The starting design is a 114-residue nanobody directed at 2-hydroxy-3-oxopropionate reductase from Moorella humiferrea, or possibly one domain of it. All structures and binding outcomes here come from computational prediction, not measurement.

Target sequence: MKFGFIGLGKMGGGLARNLIRSGYEVKLYDLNPAAIEASLKVGGKKADSAAEAASDVDALFTSLPLPQDLKNLLLGENGLYNVMKVGSTLIDVSTIVTLPRFVGHRVKSV

Starting nanobody: QVQLVESGGGLVQVGGSLRLSCVVSGSISSYYLMGWYRQAPGKRREMVADIDVDDDTNYAGSVKGRFTISRDNAKKTSYLQMNNVKPEDTGVYYCRLASQDSYWGQGTQVTVSS

This is the structural model for those sequences.
């Protein structure tokens, strides 16, 4: 399975590294390039944009500071709903998400 | 092009020891994770142990204290020392290099017999 991960602060970075160590390929994006360094050291794949991180993945993880940041990322002018594959899953961990394999958003066909 | 070749698998008695090796050929970046994973019949592939570029190690709880991962940068090799093996350690063992992309070996069978 291939994953994208947007938002690599304290919480997001730790979760991303756990996914990498579990044997998954993870594409990493953050507005701050320094935020992904720790995850690159354990074999994460750098993405140059949010769109690249969301492209051709089975699930996209997001860990963003505010709910508005997630809304803008997904539904804004160049929102990721237009990039994500049909049937892929969104897993937002920036809110209270206790069961990630049961939490996801329906993704529109592009 | 990166290739991984495992060796050292085979038949081992309960309580015995086995050492797996994985040699990496080709060019790799300065950022990487080397690891060992295993898959028993009818089960998902699981992490056994990994080691990063800073020599930080992680182990599955089921193998802690019994297995040791190490690496030799000069030989581009990772090792899995398996001690006090149990029947549940039976499976196909895969070595992995995670570095921008994930690279996997073809796997080596370990069979623990009574």
């Amino acid at each position: 399975m291939k994953f994208g991960f947007i938002g690599l602060g304290k919480m997001g970075g730790g979760l991303a590294r756990n996914l990498i160590r579990s044997g998954y390929e993870v594409k990493l994006y953050d507005l701050n390039p320094a935020a992904i360094e720790a995850s690159l050291k354990v074999g994460g794949k750098k993405a140059d944009s949010a769109a690249e991180a969301a492209s051709d993945v089975d699930a996209l993880f997001t860990s963003l500071p505010l709910p508005q940041d997630l809304k803008n990322l997904l539904l804004g002018e160049n929102g990721l709903y237009n990039v994500m594959k049909v049937g892929s899953t969104l897993i937002d961990v920036s809110t209270i998400v206790t069961l990630p394999r049961f939490v996801g958003h329906r993704v529109k066909s592009v | 092009q990166v290739q991984l070749v495992e060796s050292g698998g085979g038949l081992v008695q309960v309580g015995g020891s086995l050492r797996l090796s994985c040699v990496v050929s080709g060019s790799i970046s300065s950022y990487y994770l080397m690891g060992w994973y295993r898959q028993a019949p009818g089960k998902r592939r699981e992490m056994v142990a990994d080691i990063d570029v800073d020599d930080d190690t992680n182990y599955a709880g089921s193998v802690k204290g019994r297995f040791t991962i190490s690496r030799d940068n000069a030989k581009k090799t990772s090792y899995l020392q398996m001690n006090n093996v149990k029947p549940e350690d039976t499976g196909v063992y895969y070595c992995r290099l995670a570095s921008q992309d994930s690279y996997w070996g073809q796997g080596t069978q370990v069979t623990v017999s009574s």

Residues are numbered sequentially along each chain, not by an antibody scheme. The nanobody sits across two target helices and the neighboring loops and strand. Its Asp50 and Asp52 form salt bridges with target Arg21, while CDR1 lies against target Leu40, Lys41 and Val42. CDR3 reaches target Glu25, Gly43 and Lys45, and framework residues Tyr37 and Trp104 cover target Gly23. Each variant is compared with the parent sequence, the best design so far.

## Variant 1: A98S

Ala98 in CDR3 rests against target Gly43. The binder with A98S is predicted to be a weaker hit than the parent sequence. No reliable pose emerges, possibly because a hydroxyl is costly to bury where a methyl group fits.

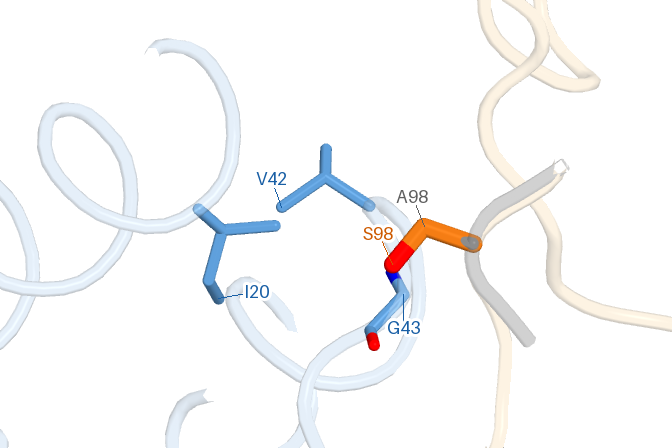
A98S, overlaid on the parent pose, with the old side chain gray, the new one orange, and target Ile20, Val42 and Gly43 blue. Throughout, dashed lines are the polar contacts of just the one model drawn; the text counts only contacts that most of the models share.

## Variant 2: Y31Q and M34V

In CDR1, Tyr31 hydrogen-bonds to target Glu37 and lies against Leu40 and Lys41, while Met34 has no consistent target contact. The variant is predicted to lose much of its affinity. Its placement is uncertain, and this pair alone cannot show which replacement is responsible.

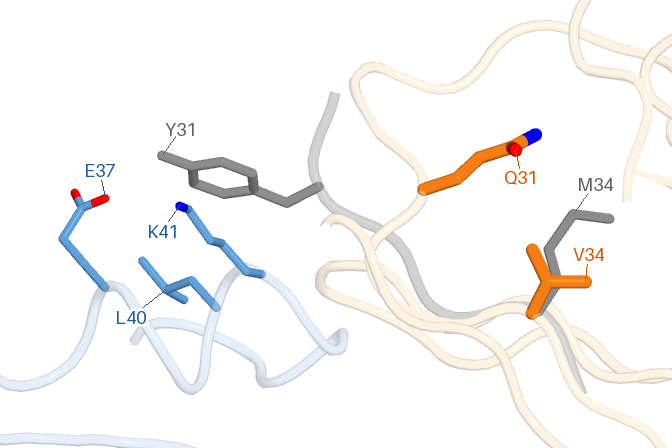
Y31Q and M34V, overlaid on the parent pose, with target Glu37, Leu40 and Lys41.

## Variant 3: D52Y

Asp52 in CDR2 forms a salt bridge with target Arg21. The predicted binding outlook for D52Y is negative, and the binder finds no dependable pose. A bulky, neutral ring probably cannot replace the charge pairing.

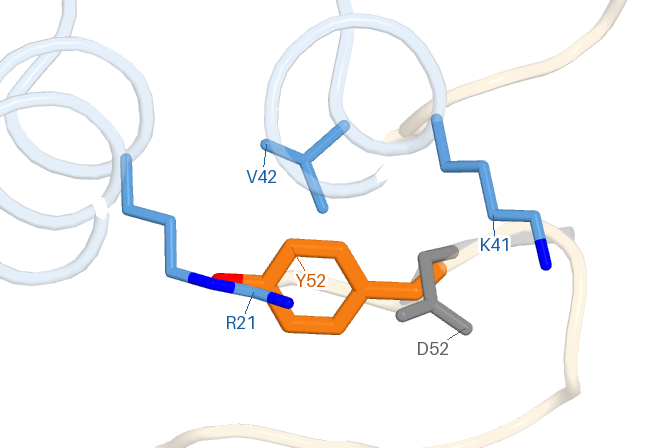
D52Y, overlaid on the parent pose, with target Arg21, Lys41 and Val42.

## Variant 4: D50A and R96E

Asp50 in CDR2 pairs with target Arg21. Arg96 in CDR3 hydrogen-bonds to the backbone of target Ile20 and Tyr24 and touches Gly23. This binder is a weaker predicted hit, with no settled pose. Alanine cannot form the salt bridge and glutamate cannot donate hydrogen bonds to backbone carbonyls, so either replacement could be responsible.

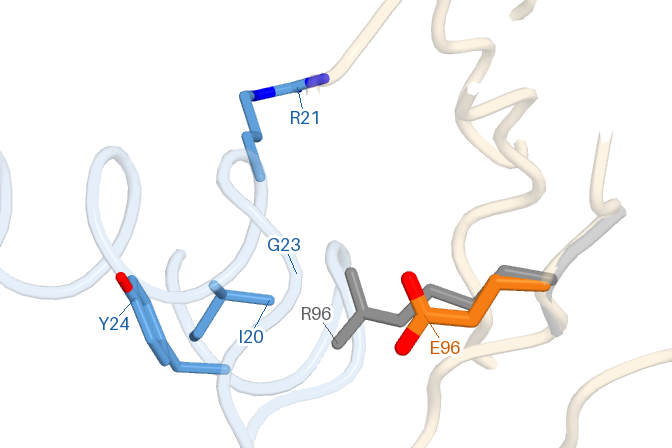
R96E, overlaid on the parent pose, with target Ile20, Arg21, Gly23 and Tyr24.

## Variant 5: D50N and S99F

These replacements affect the Asp50 salt bridge to target Arg21 and CDR3 Ser99, which grazes target Gly43. Computed affinity falls sharply, and the pose is unresolved. The lost charge, the added bulk of phenylalanine, or both may be the cause.

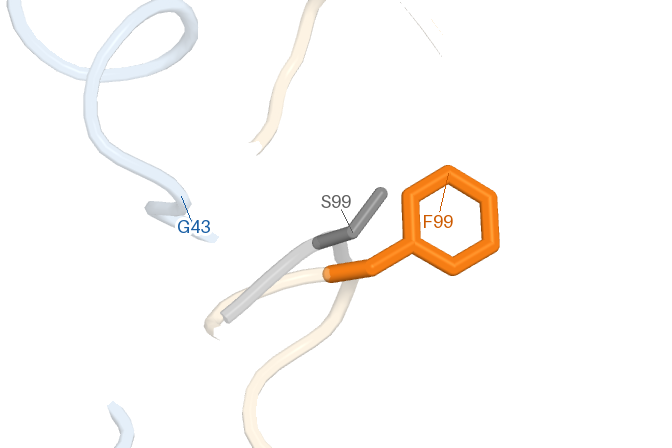
S99F, overlaid on the parent pose, with target Gly43.

## Variant 6: Y31Q

Tyr31, which contacts target Glu37, Leu40 and Lys41, is now replaced alone. The predicted outlook is strongly negative, with no reliable placement. In this parent sequence, the ring and its hydroxyl appear to supply a hold that glutamine cannot. Y31Q is thus sufficient to account for variant 2.

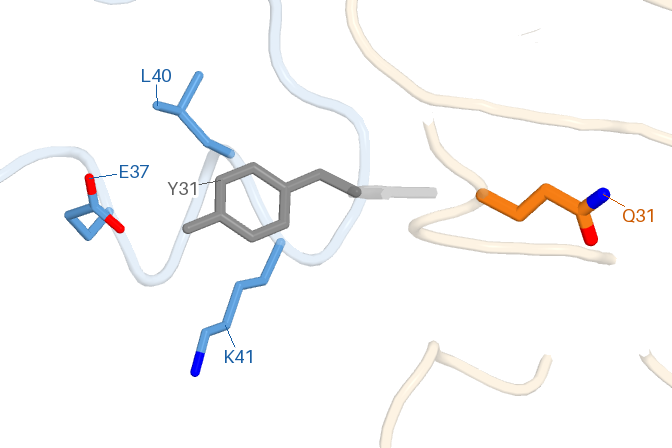
Y31Q, overlaid on the parent pose, with target Glu37, Leu40 and Lys41.

## Variant 7: L33I

Leu33 in CDR1 sits against target Arg21 and Val42. The binder with L33I is predicted to be a far weaker hit, and it does not dock convincingly. Isoleucine is similarly hydrophobic but branches nearer the backbone, suggesting that shape matters here.

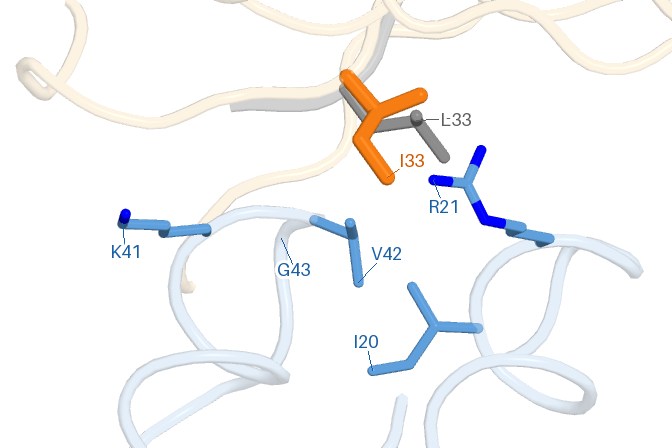
L33I, overlaid on the parent pose, with target Ile20, Arg21, Lys41, Val42 and Gly43.

## Variant 8: L33Y

The same leucine, against target Arg21 and Val42, becomes tyrosine. The variant shows a large predicted loss of affinity and no trustworthy pose. Together with L33I, this suggests a space closely fitted to leucine.

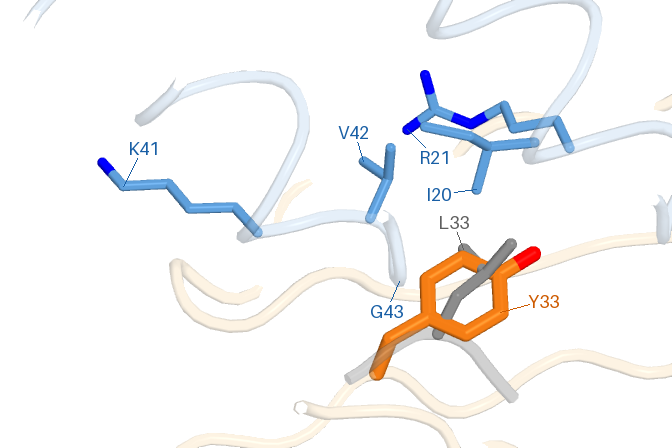
L33Y with target Ile20, Arg21, Lys41, Val42 and Gly43.

## Variant 9: Y32E

Tyr32 in CDR1 only brushes target Lys41. The computed outlook for Y32E is strongly negative, and the binder's position is undefined. So light a contact does not explain this, especially as glutamate could complement lysine. The ring may instead support the shape of CDR1.

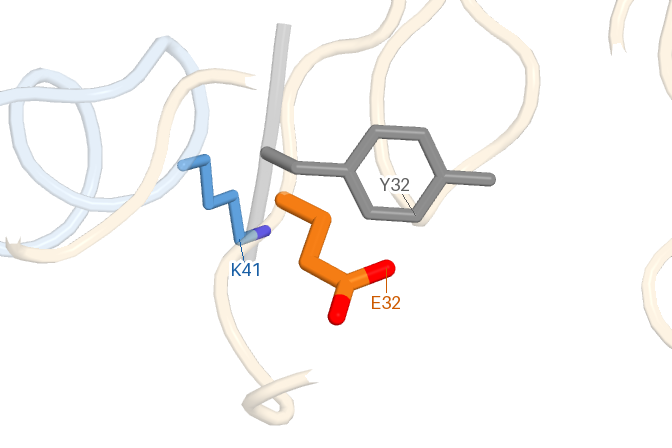
Y32E with target Lys41.

## Variant 10: Y31Q and Q100G

Tyr31 contacts target Glu37, Leu40 and Lys41, while CDR3 Gln100 skims target Leu40, Gly44, Lys45 and Lys46. This binder is predicted to be a far stronger hit and becomes the parent sequence, carrying both replacements forward.

Gln31 retains only the contact with target Lys41, but the backbone of Gly100 now hydrogen-bonds to that of target Gly43. Q100G is the sole difference from variant 6, so it drives the improvement in the Gln31 background, although it is untested alone. Flexible and lacking a side chain, glycine probably lets CDR3 approach the target loop closely enough to make the tyrosine's contacts dispensable.

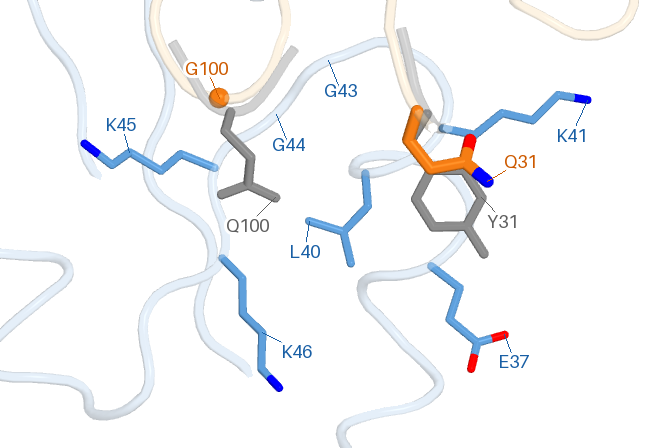
Y31Q and Q100G with target Glu37, Leu40, Lys41 and Gly43 through Lys46.

## Variant 11: L33Y and G100E

Leu33 touches target Arg21 and Val42, and Gly100 bonds to the backbone of target Gly43. Predicted affinity drops steeply, and no clear pose remains. L33Y was already unfavorable in the starting design, so the effect of G100E cannot be separated.

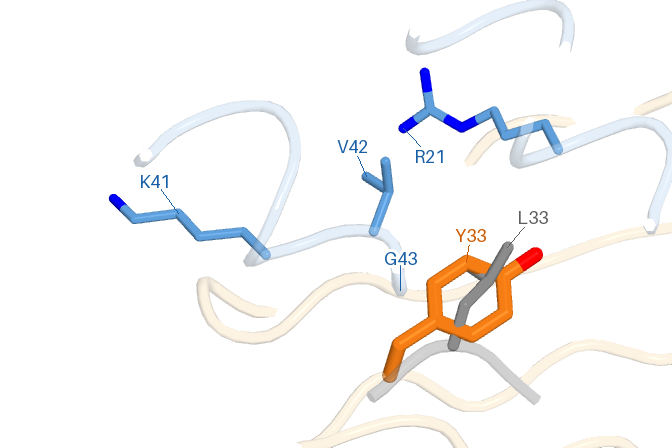
L33Y with target Arg21, Lys41, Val42 and Gly43.

## Variant 12: M34V and S102Y

Met34 makes no lasting target contact. Ser102 in CDR3 touches target Glu25 and hydrogen-bonds to it through the binder backbone. The predicted outlook for the pair is strongly negative.

Val34 also makes no steady contact. Tyr102 lies against target Glu25 and bonds to the backbone of Val26 and Gly43, and binder Ala98 gains contact with Gly43. However, binder Gly100 loses its bond to target Gly43, and binder Trp104 leaves target Gly23. Either replacement might cause this shift.

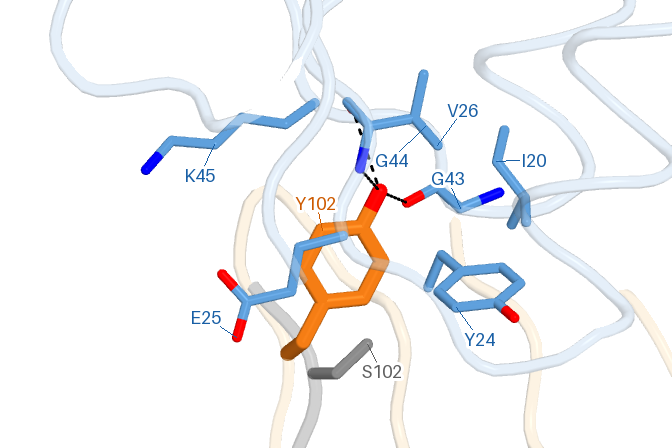
S102Y with target Ile20, Tyr24 through Val26, and Gly43 through Lys45.

## Variant 13: S102Y

Ser102, the partner of target Glu25, is replaced with Met34 left intact. The binder with S102Y is a stronger predicted hit and becomes the parent sequence.

Tyr102 nestles against target Ile20, Glu25, Val26, Gly44 and Lys45, hydrogen-bonding to the backbone of Val26 and Lys45. Binder Ala98 gains contact with target Gly43, and binder Ser99 bonds to it backbone to backbone. Binder Asp101 settles against target Lys45 and no longer lies near the like-charged Glu25. The ring appears to fill the space between the target's strand and loop, anchoring CDR3. The comparison also implicates M34V in variant 12, perhaps through altered packing inside the nanobody.

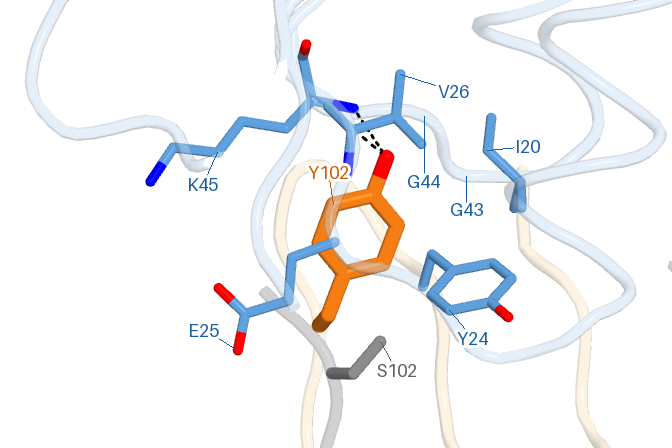
S102Y with target Ile20, Tyr24 through Val26, and Gly43 through Lys45.

## Variant 14: N58G and G100A

Asn58 in CDR2 lightly touches target Arg21, and Gly100 bonds to target Gly43. The variant is expected to lose much of its affinity, and its pose is indeterminate. Even a methyl group may hinder the close backbone approach at position 100, but N58G could also contribute.

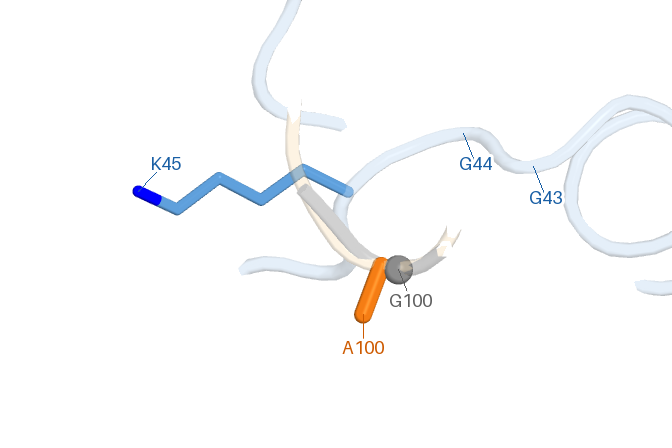
G100A, overlaid on the parent pose, with target Gly43, Gly44 and Lys45.

## Variant 15: A98I and G100Y

Ala98 and Gly100 both meet target Gly43, by packing and by a backbone bond respectively. The modelled outlook is strongly negative, with no credible pose. Both replacements add bulk at a close contact, so crowding by either is plausible.

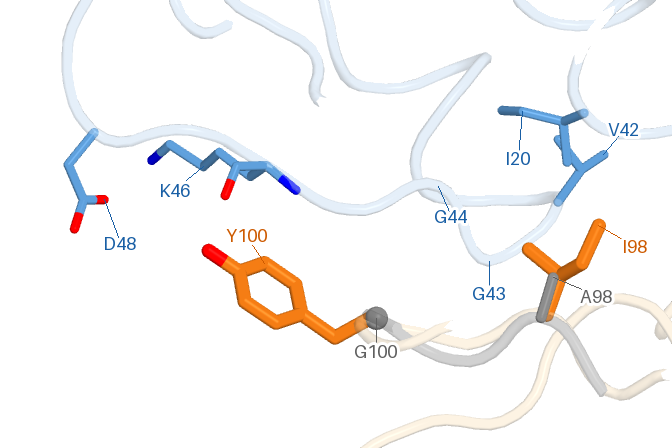
A98I and G100Y, overlaid on the parent pose, with target Ile20, Val42, Gly43, Gly44, Lys46 and Asp48.

## Variant 16: Y32D

In this parent sequence, Tyr32 grazes target Lys41, Val42 and Gly43. The binder with Y32D is predicted to be a far weaker hit. Asp32 only brushes Lys41. Binder Asp50 gains packing with target Arg21, but Tyr102 loses contact with target Ile20 and Gly44. As with Y32E, the ring may have a supporting role that an acidic side chain cannot fill.

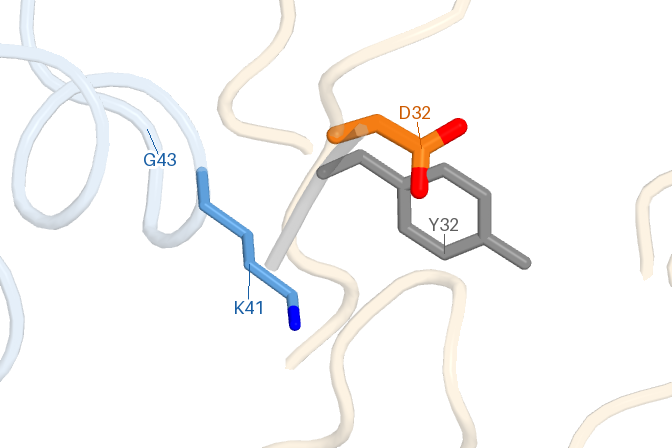
Y32D with target Lys41 and Gly43.

## Variant 17: G100E and Y102D

Gly100 bonds to target Gly43, and Tyr102 spans target Ile20, Glu25, Val26, Gly44 and Lys45. Predicted affinity falls heavily, and no firm pose is found. The variant gives up both the glycine and the ring and adds negative charge near target Glu25. Any of these could contribute.

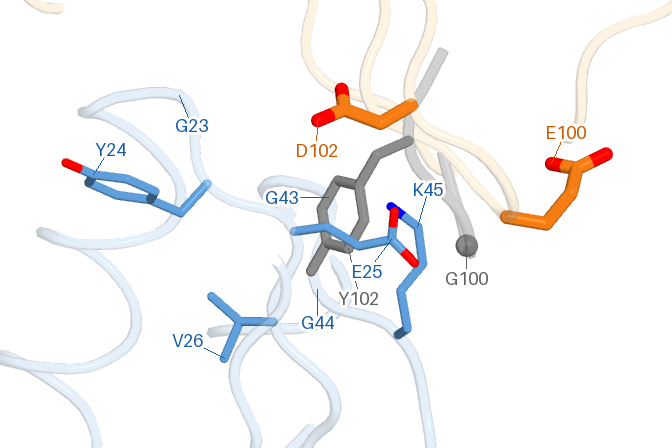
G100E and Y102D with target Gly23 through Val26 and Gly43 through Lys45.

## Final design

Variant 13, carrying Y31Q, Q100G and S102Y, is the best design overall. It is predicted to bind far better than the starting design, with a confidently modelled interface.

Final nanobody: QVQLVESGGGLVQVGGSLRLSCVVSGSISSQYLMGWYRQAPGKRREMVADIDVDDDTNYAGSVKGRFTISRDNAKKTSYLQMNNVKPEDTGVYYCRLASGDYYWGQGTQVTVSS

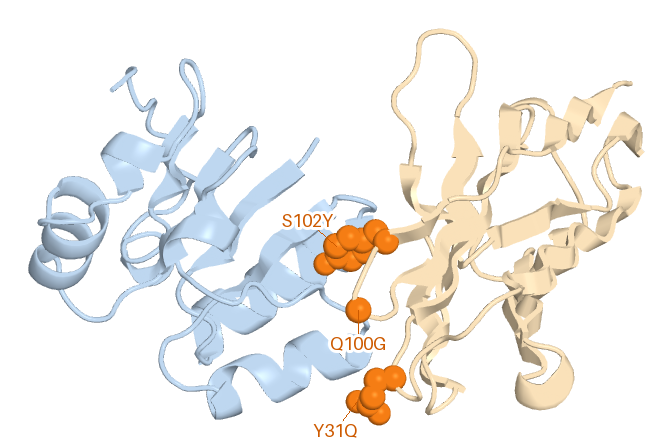
The final complex, with the target pale blue, the binder pale orange, and side chains that differ from the start as orange spheres.

## What the target favors

The predictions favor a CDR3 that lies close against the target's Gly43 loop. Small residues suit this stretch: Ala98 for packing, and Ser99 and Gly100 for backbone hydrogen bonds. Position 102 benefits from tyrosine, whose ring fills space while its hydroxyl can reach the target backbone.

Around this center, the final model pairs binder Asp50, Asp54 and Asp101 with target Arg21, Lys41 and Lys45, respectively. Binder Arg96 and Tyr37 hydrogen-bond to the target backbone and, with Trp104, cover target Gly23. Position 33 favors leucine against target Arg21 and Val42. Glutamine at position 31 fares well only alongside Gly100.

The predictions argue against isoleucine or tyrosine at position 33, acidic residues at 32, valine at 34 and serine at 98. Tyrosine at 52 is also unfavorable in the starting design, although the final interface lacks the Asp52 salt bridge. Added bulk at positions 98 to 100 and loss of Asp50 or Arg96 appear best avoided too, though that evidence comes from paired replacements.